# Mutations in a minibinder directed at an RNA-binding S4 domain protein

The target is an RNA-binding S4 domain-containing protein from Alphaproteobacteria.

Target sequence: MSREPKPQETELSASKARLDKWLWQARFFKSRGLAQALCRSGLLRVNGTSITKPDAHVGAGDILSFPYGRSVRVVQVIALPTRRGPPAEARLLYRDLTEQPEP

Starting minibinder sequence: ENYIEKEFDYLIEKARKLGLSNEIINLIRQFHEFSHGYSYDARMLILMVVYDIVDKLAKGIISPKEGIKAFKKMMKFLKKELPGEQ

A model of the two together, with the target as the first chain:
Amino acid sequence: MSREPKPQETELSASKARLDKWLWQARFFKSRGLAQALCRSGLLRVNGTSITKPDAHVGAGDILSFPYGRSVRVVQVIALPTRRGPPAEARLLYRDLTEQPEP
Amino acid sequence: ENYIEKEFDYLIEKARKLGLSNEIINLIRQFHEFSHGYSYDARMLILMVVYDIVDKLAKGIISPKEGIKAFKKMMKFLKKELPGEQ
């Protein structure tokens, strides 16, 4: 069925989005400036690698981890949206892989 | 609602149980007082910073001297990056 030619190895940025924008679109932060501050802080890892650059990018399938309360939140990027939608839409952008810490 | 207050209390007690110096405990208190000037989301970011440094100290990834340096560096970073009082 899928006999599609695969030129995707040349797509560098076509399937990626700025991490700060994505965090804001996914509603982890109310403002994009705070999401950007997280990206610059050195607290965030993408696929296990620490991020410190303000222009970091992510694509579908990437695993993000960052401190969130008493635990580290781990999410897998599912989609790269075109807008910042309501909370229910935002939750479709990622799969939460975090084990729920007990209070 | 004092979730953030409760978390800073927890971090101070954790620092005590780890045997961290009064310098480090006072730095955690400085971050706590600093956070009072910000919105909830900004205060959560401030809390994340403190959690990360305390966790690294707890795991021995950084020394107490490196921890003090990290706290001071991150306070400067947050003052630059956060928009100011809400």

All structures and binding effects described here are inferred by computation, not observed in experiments.

## 1. A42Y + Y51N

Both positions lie in binder helix 3, where A42 grazes target L34 and Y51 rests against target G69 and R70. The binder is changed by A42Y + Y51N, and what follows for predicted binding is severe impairment. No reliable bound arrangement emerges. Crowding at position 42 or loss of the ring at position 51 could be responsible, and the starting design is retained.

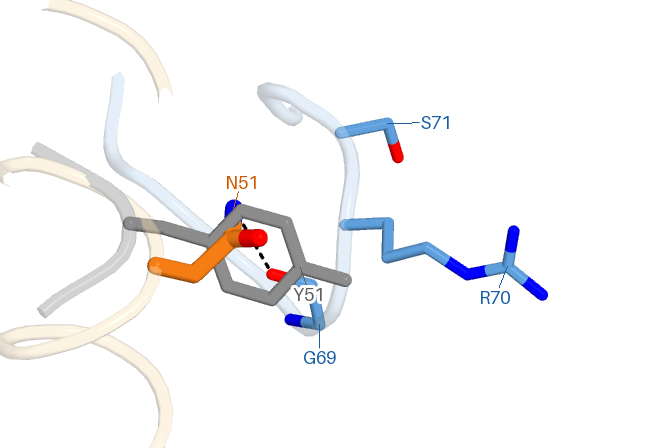
Y51N beside target G69, R70 and S71, with the old side chain in gray, the new one in orange and target residues in blue. In every panel, a dashed line is a polar contact in that particular model; the text follows the consensus of the predictions, so the two can differ.

## 2. Y3G + D52R

Binder Y3, in helix 1, lightly touches target G69 and R70, while D52, in helix 3, lies against target L43. Applied to this binder, Y3G + D52R yields a looser predicted complex. G3 has no lasting contact, although R52 reaches target L43 and P67 and binder P83 meets target L34. The added contacts may not repay the cost of a flexible glycine in a helix or of the charge reversal.

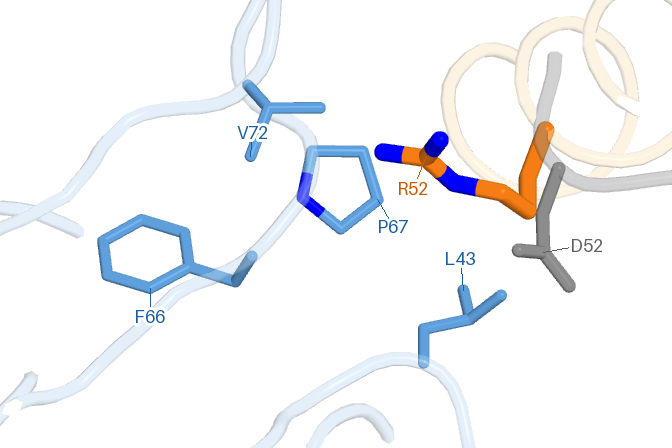
D52R with target L43, F66, P67 and V72.

## 3. L45I + M74K

Binder L45, in helix 3, sits against target A37 and L38, and M74, in helix 4, against target S41. L45I + M74K is expected to weaken binding. I45 shifts to target F29 and L34, K74 hydrogen-bonds to the backbone of target S41, and binder F77 loses target A37. Isoleucine branches closer to the backbone than leucine and may fit this hydrophobic patch less well, though neither mutation is isolated.

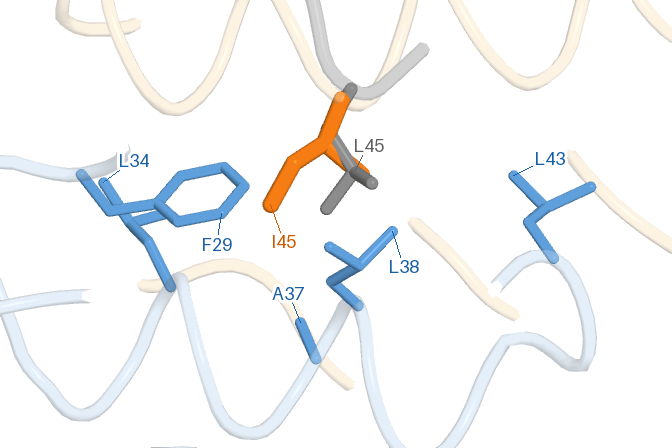
L45I with target F29, L34, A37, L38 and L43.

## 4. V49F + D52W + E81R

In binder helix 3, V49 brushes target L43 and D52 packs against it; in helix 4, E81 forms a salt bridge with target R40. With V49F + D52W + E81R, the modelled association seems to deteriorate sharply. The mutant cannot be placed on the target with confidence. Two large rings may crowd target L43, and R81 would bring a positive charge toward target R40.

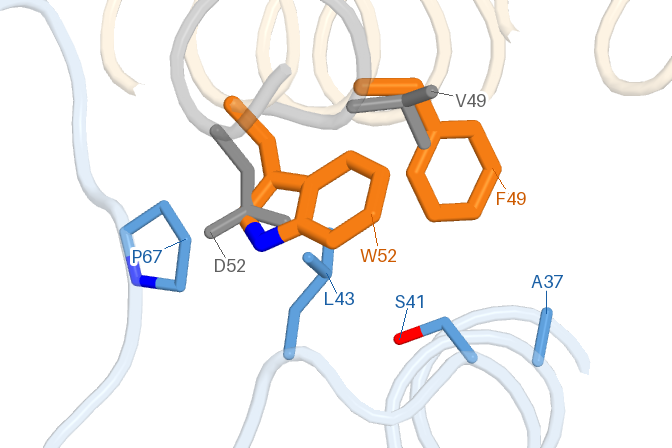
D52W and V49F with target A37, S41, L43 and P67.

## 5. Y51F

Y51F removes the hydroxyl from the helix 3 tyrosine that contacts target G69 and R70. The computed verdict is neutral. F51 keeps target R70 but not G69, and binder F77 loses target A37. The ring alone appears sufficient in this setting, but the starting design remains the best design so far.

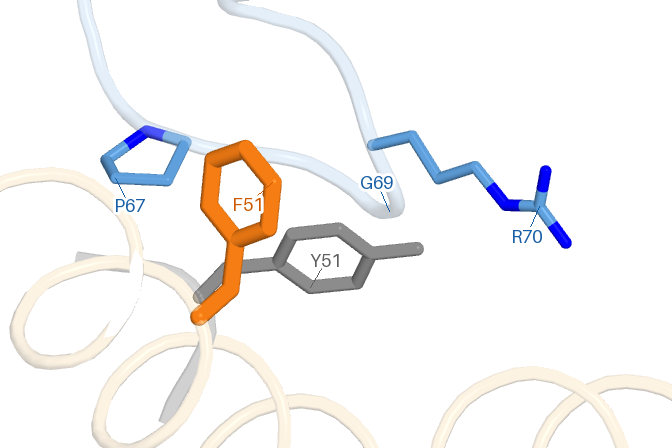
Y51F with target P67, G69 and R70.

## 6. E7S + M74R

Binder E7, in helix 1, packs against target R70 and forms a salt bridge with it, while M74 touches target S41. The binder is changed by E7S + M74R, and the predicted consequence is enhanced binding. Both mutations are carried forward.

S7 only skims target G69 and R70, and R74 hydrogen-bonds to the backbone of target S41. Binder Y3 and L47 now settle against target G69 and binder Y51 against target P67, while binder L45 loses target A37. The smaller serine may let the target loop around G69 sit closer, outweighing the lost salt bridge. Neither mutation can be credited alone, and K74 makes the same kind of hydrogen bond in mutant 3 without an overall gain.

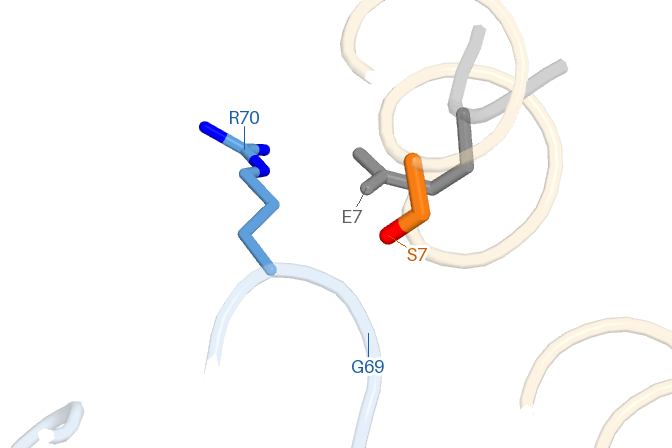
E7S with target G69 and R70.

## 7. Y3L + M48L

In the best design so far, binder Y3 contacts target G69, and M48, in helix 3, lies among target L38, F66 and P67. Introducing Y3L + M48L yields a much looser binder by prediction, with no dependable model of the complex. Branched leucine may fail to fit where flexible methionine does, although losing the ring at position 3 could also matter.

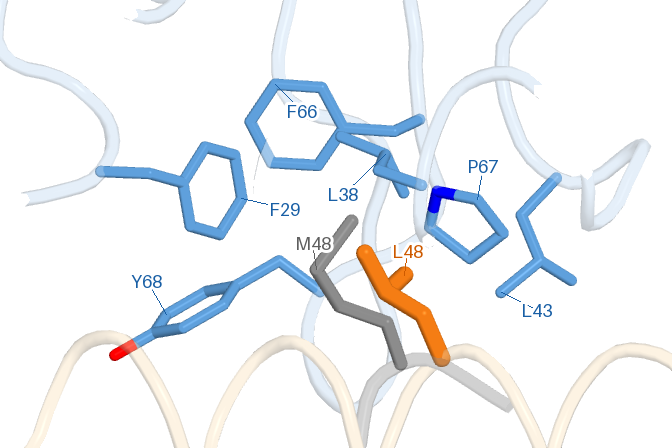
M48L with target F29, L38, L43, F66, P67 and Y68.

## 8. K6D + D52F

Binder K6, in helix 1, makes marginal contact with target R70, and D52 rests on target L43. K6D + D52F is expected to weaken binding. D6 forms no persistent contact despite being opposite in charge to target R70, and F52 still packs only against target L43. Neither gains a partner, so the cost may lie in aspartate's poor helix propensity or in the lost charge at position 52.

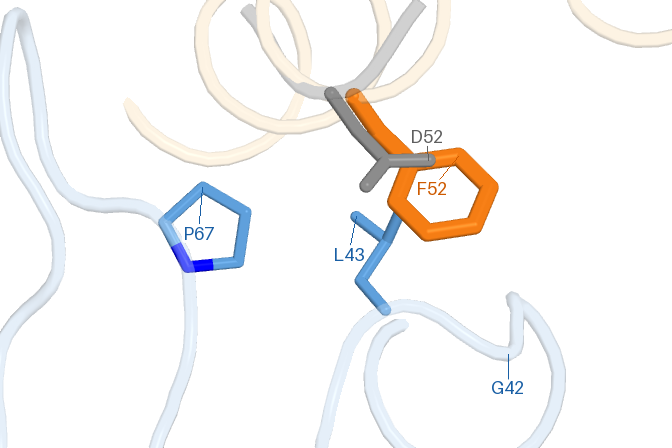
D52F with target G42, L43 and P67.

## 9. L45K

Binder L45 makes a hydrophobic contact with target L38. With L45K, the computed association seems to deteriorate greatly, and no convincing binding mode remains. The likely reason is the cost of burying a charged amine among nonpolar side chains. Together with mutant 3, this suggests that the site is sensitive to polarity and possibly to shape.

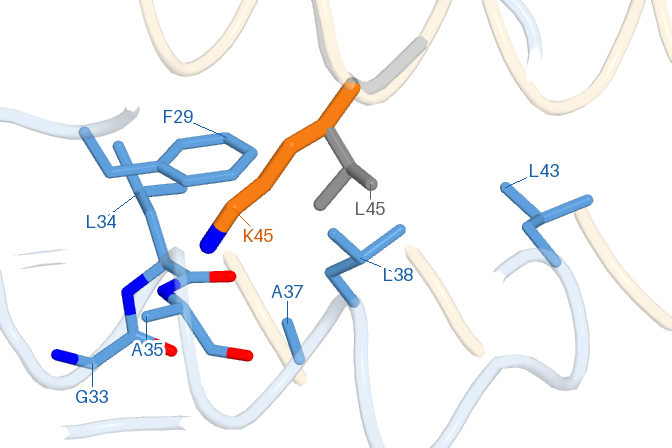
L45K, superimposed on the earlier design's pose, with target F29, G33, L34, A35, A37, L38 and L43.

## 10. D41L

Binder D41, in helix 3, lies against target F29 and K30 and hydrogen-bonds to the backbone of the latter. For D41L, the predicted verdict is a large loss. The binder's placement becomes uncertain. Leucine resembles aspartate in outline, but its side chain cannot accept a hydrogen bond, so it probably leaves a target backbone group without a partner.

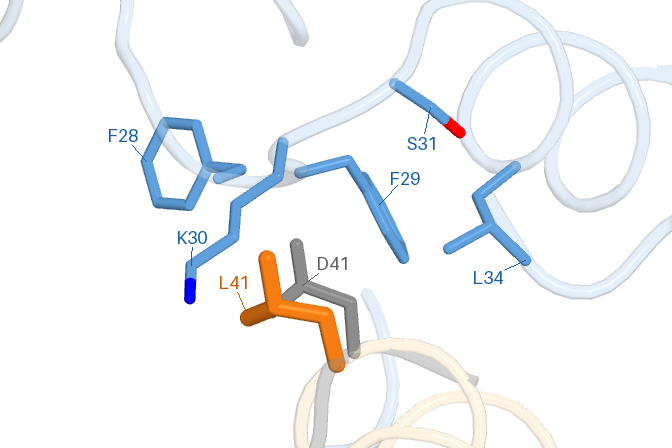
D41L, superimposed on the earlier design's pose, with target F28, F29, K30, S31 and L34.

## 11. Y51F in the E7S + M74R background

Binder Y51 now contacts target P67, R70, S71 and V72. The binder is again changed by Y51F, and what follows for modelled binding is impairment. F51 retains target P67, R70 and S71 but loses V72. The hydroxyl, dispensable in mutant 5, may here extend the side chain's reach to that valine. A neutral result in one background therefore need not transfer to another.

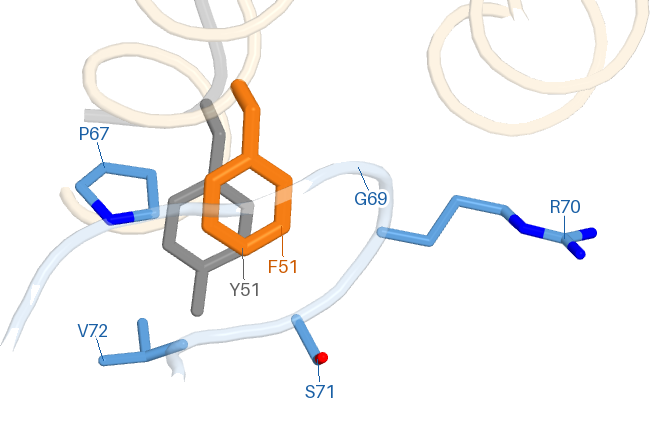
Y51F with target P67, G69, R70, S71 and V72.

## 12. Y3H + D41F

Binder Y3 lies on target G69, while D41 touches target F29 and bonds to the backbone of target K30. Applied together, Y3H + D41F yield a far looser predicted binder. No trustworthy complex is obtained. As with D41L, a nonpolar side chain probably forfeits the hydrogen bond; the contribution of H3 cannot be separated.

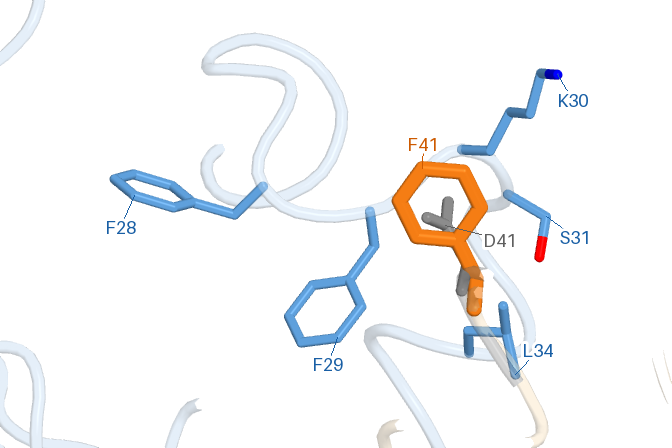
D41F with target F28, F29, K30, S31 and L34.

## 13. Y3W + E81W

Binder Y3 contacts target G69, and E81 touches target A37 while pairing with target R40. Y3W + E81W is expected to weaken binding substantially. W3 keeps target G69, and W81 leans on target R40 without a salt bridge. Binder L45 gains target A37 and binder P83 gains target G33, but binder M48 loses target L38 and F66, and binder Y51 loses target V72. The missing charge pair and the disturbed central packing are both plausible causes.

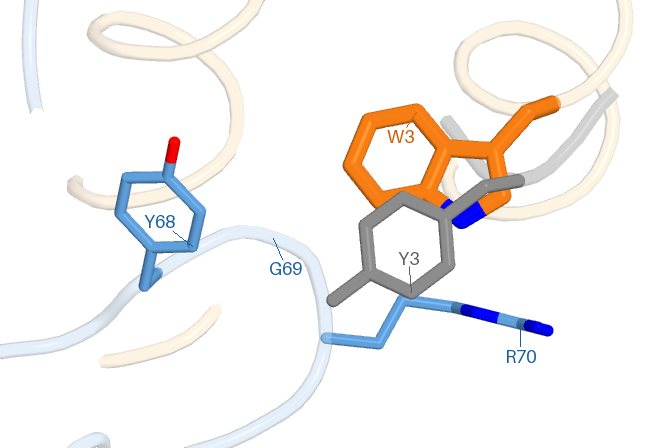
Y3W with target Y68, G69 and R70.

## 14. K6R

Binder K6 sits at the margin of the interface, just reaching target R70. With K6R, the predicted association seems to hold. R6 places its positive charge near that of target R70, and binder A42 loses its contact with target L34. Solvent may screen the repulsion at this edge. The mutation is not adopted.

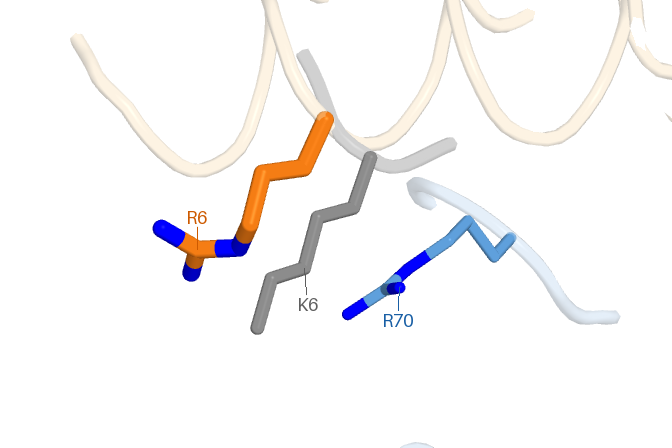
K6R with target R70.

## 15. L47P

Binder L47, within helix 3, rests against target G69. For L47P, the computed verdict is a heavy loss, and the mutant has no well-defined position on the target. Proline lacks the backbone amide hydrogen needed in mid-helix, so it probably distorts the helix that carries much of the interface.

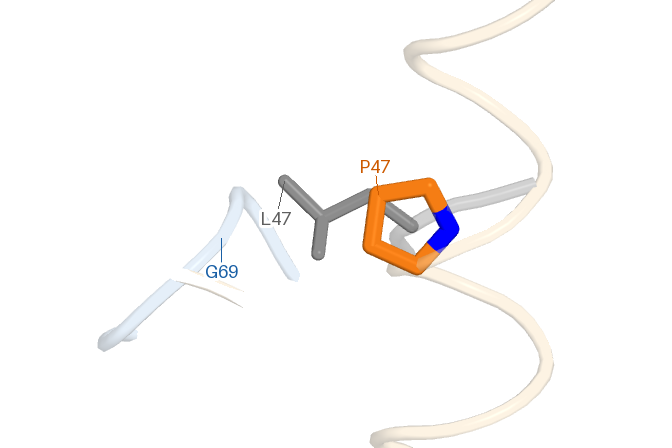
L47P with target G69.

## 16. V49Y

Binder V49 has only a glancing contact with target L43. The binder is changed by V49Y, and severe impairment of binding is predicted to follow. No credible docked arrangement is found. Since mutant 4 also places a ring here and fares similarly, the space probably cannot hold an aromatic side chain. A light contact need not mean that there is room to grow.

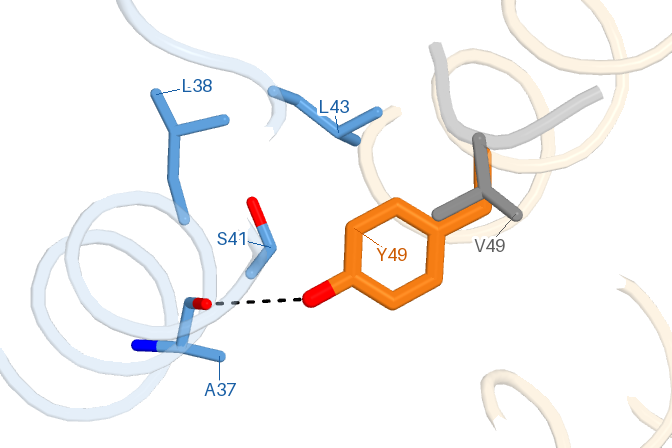
V49Y with target A37, L38, S41 and L43.

## 17. D41Y

Binder D41 nestles against target F29 and K30, hydrogen-bonded to the K30 backbone. D41Y, applied to this binder, yields a much looser predicted association, with no reliable bound geometry. Tyrosine can form hydrogen bonds, but its hydroxyl lies at the far end of a bulky ring. The leucine, phenylalanine and tyrosine mutants together suggest a need for a short polar acceptor.

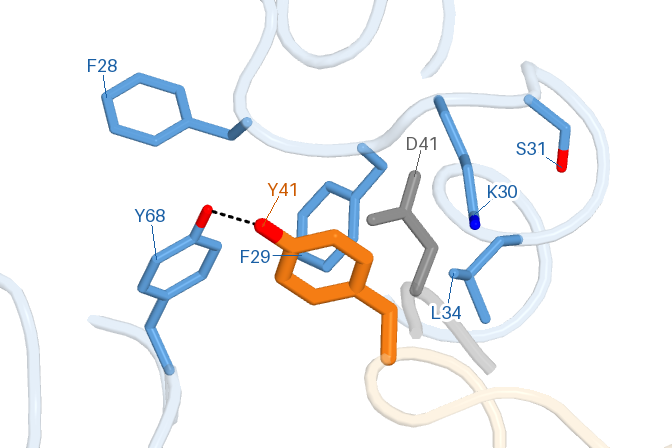
D41Y with target F28, F29, K30, S31, L34 and Y68.

## 18. Y40E

Binder Y40, in helix 3, has no persistent contact with the target. Y40E is expected to improve binding, and it joins E7S + M74R in the best design so far. E40 likewise has no lasting partner, and binder M48 loses target L38, so the contacts do not explain the gain. An acidic residue near the start of a helix may stabilize it, or may be attracted from a distance by the target's basic residues.

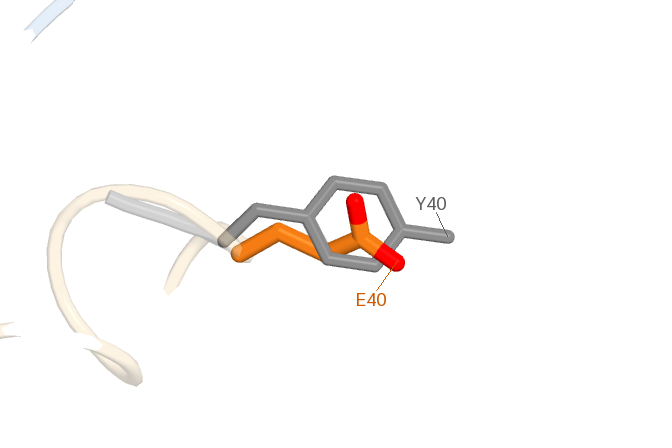
Y40E, with no target residue near enough to be drawn.

## 19. K17R + S39N + E85Y

Binder K17 lies in helix 1, and S39 and E85 in loops; none engages the target consistently. With K17R + S39N + E85Y, the modelled association seems to improve, and all three mutations are kept.

R17 still has no stable contact, N39 grazes target L34, and Y85 packs against target G33 and L34. Binder D41 gains a hydrogen bond to the backbone of target S31. The tyrosine ring plausibly covers exposed nonpolar surface while D41 becomes better anchored, but the individual contributions remain unresolved.

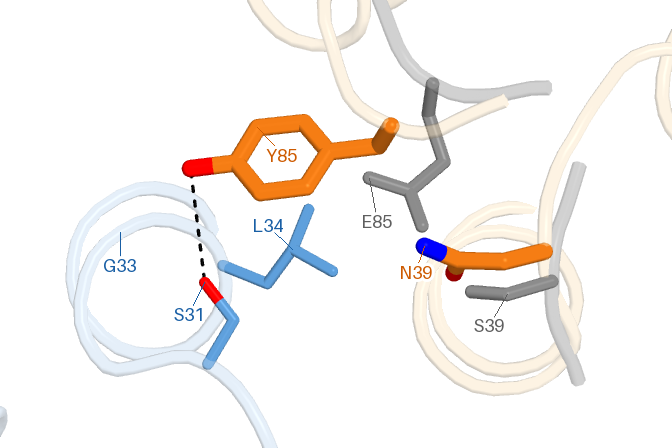
E85Y and S39N with target S31, G33 and L34.

## The final design and what the predictions favor

The best design overall is mutant 19, which carries E7S + K17R + S39N + Y40E + M74R + E85Y. It is predicted to bind far better than the starting design, and its interface is modelled with confidence.

Final sequence: ENYIEKSFDYLIEKARRLGLSNEIINLIRQFHEFSHGYNEDARMLILMVVYDIVDKLAKGIISPKEGIKAFKKRMKFLKKELPGYQ

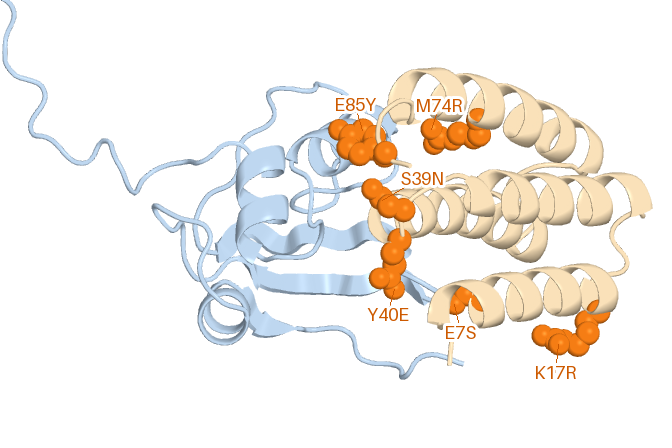
The whole final complex, with the target in pale blue, the binder in pale orange and the side chains that differ from the start as orange spheres.

The predictions favor an interface centred on an unbroken binder helix 3. Position 41 suits a short hydrogen-bond acceptor, aspartate, directed at the backbone of target K30 and S31. Hydrophobic side chains follow: A42 against target L34, M44 against target Y68, L45 against target L38, L47 against target G69, and flexible M48 among target F29, P67 and Y68. Tyrosine is preferred at position 51, where it spans target P67 and R70 to V72. No mutant replacing binder D52, beside target L43, improves on it, although that position is never changed alone.

On one flank, binder Y3 and Y10 meet target R70 and the target's C-terminus, with Y3 hydrogen-bonding to target E102. On the other, binder R74 bonds to the backbone of target S41, F77 lies on target R40 and S41, and acidic E81 pairs with target R40. Aromatic Y85 covers target G33 and L34. Binder S7, R74 and Y85 are supported only as parts of combinations, whereas E40 is favored as a single change.

The predictions argue against nonpolar or aromatic residues at binder position 41, lysine at 45, proline at 47 and a large ring at 49. Less directly, the combined mutants discourage replacing binder Y3, M48 or E81.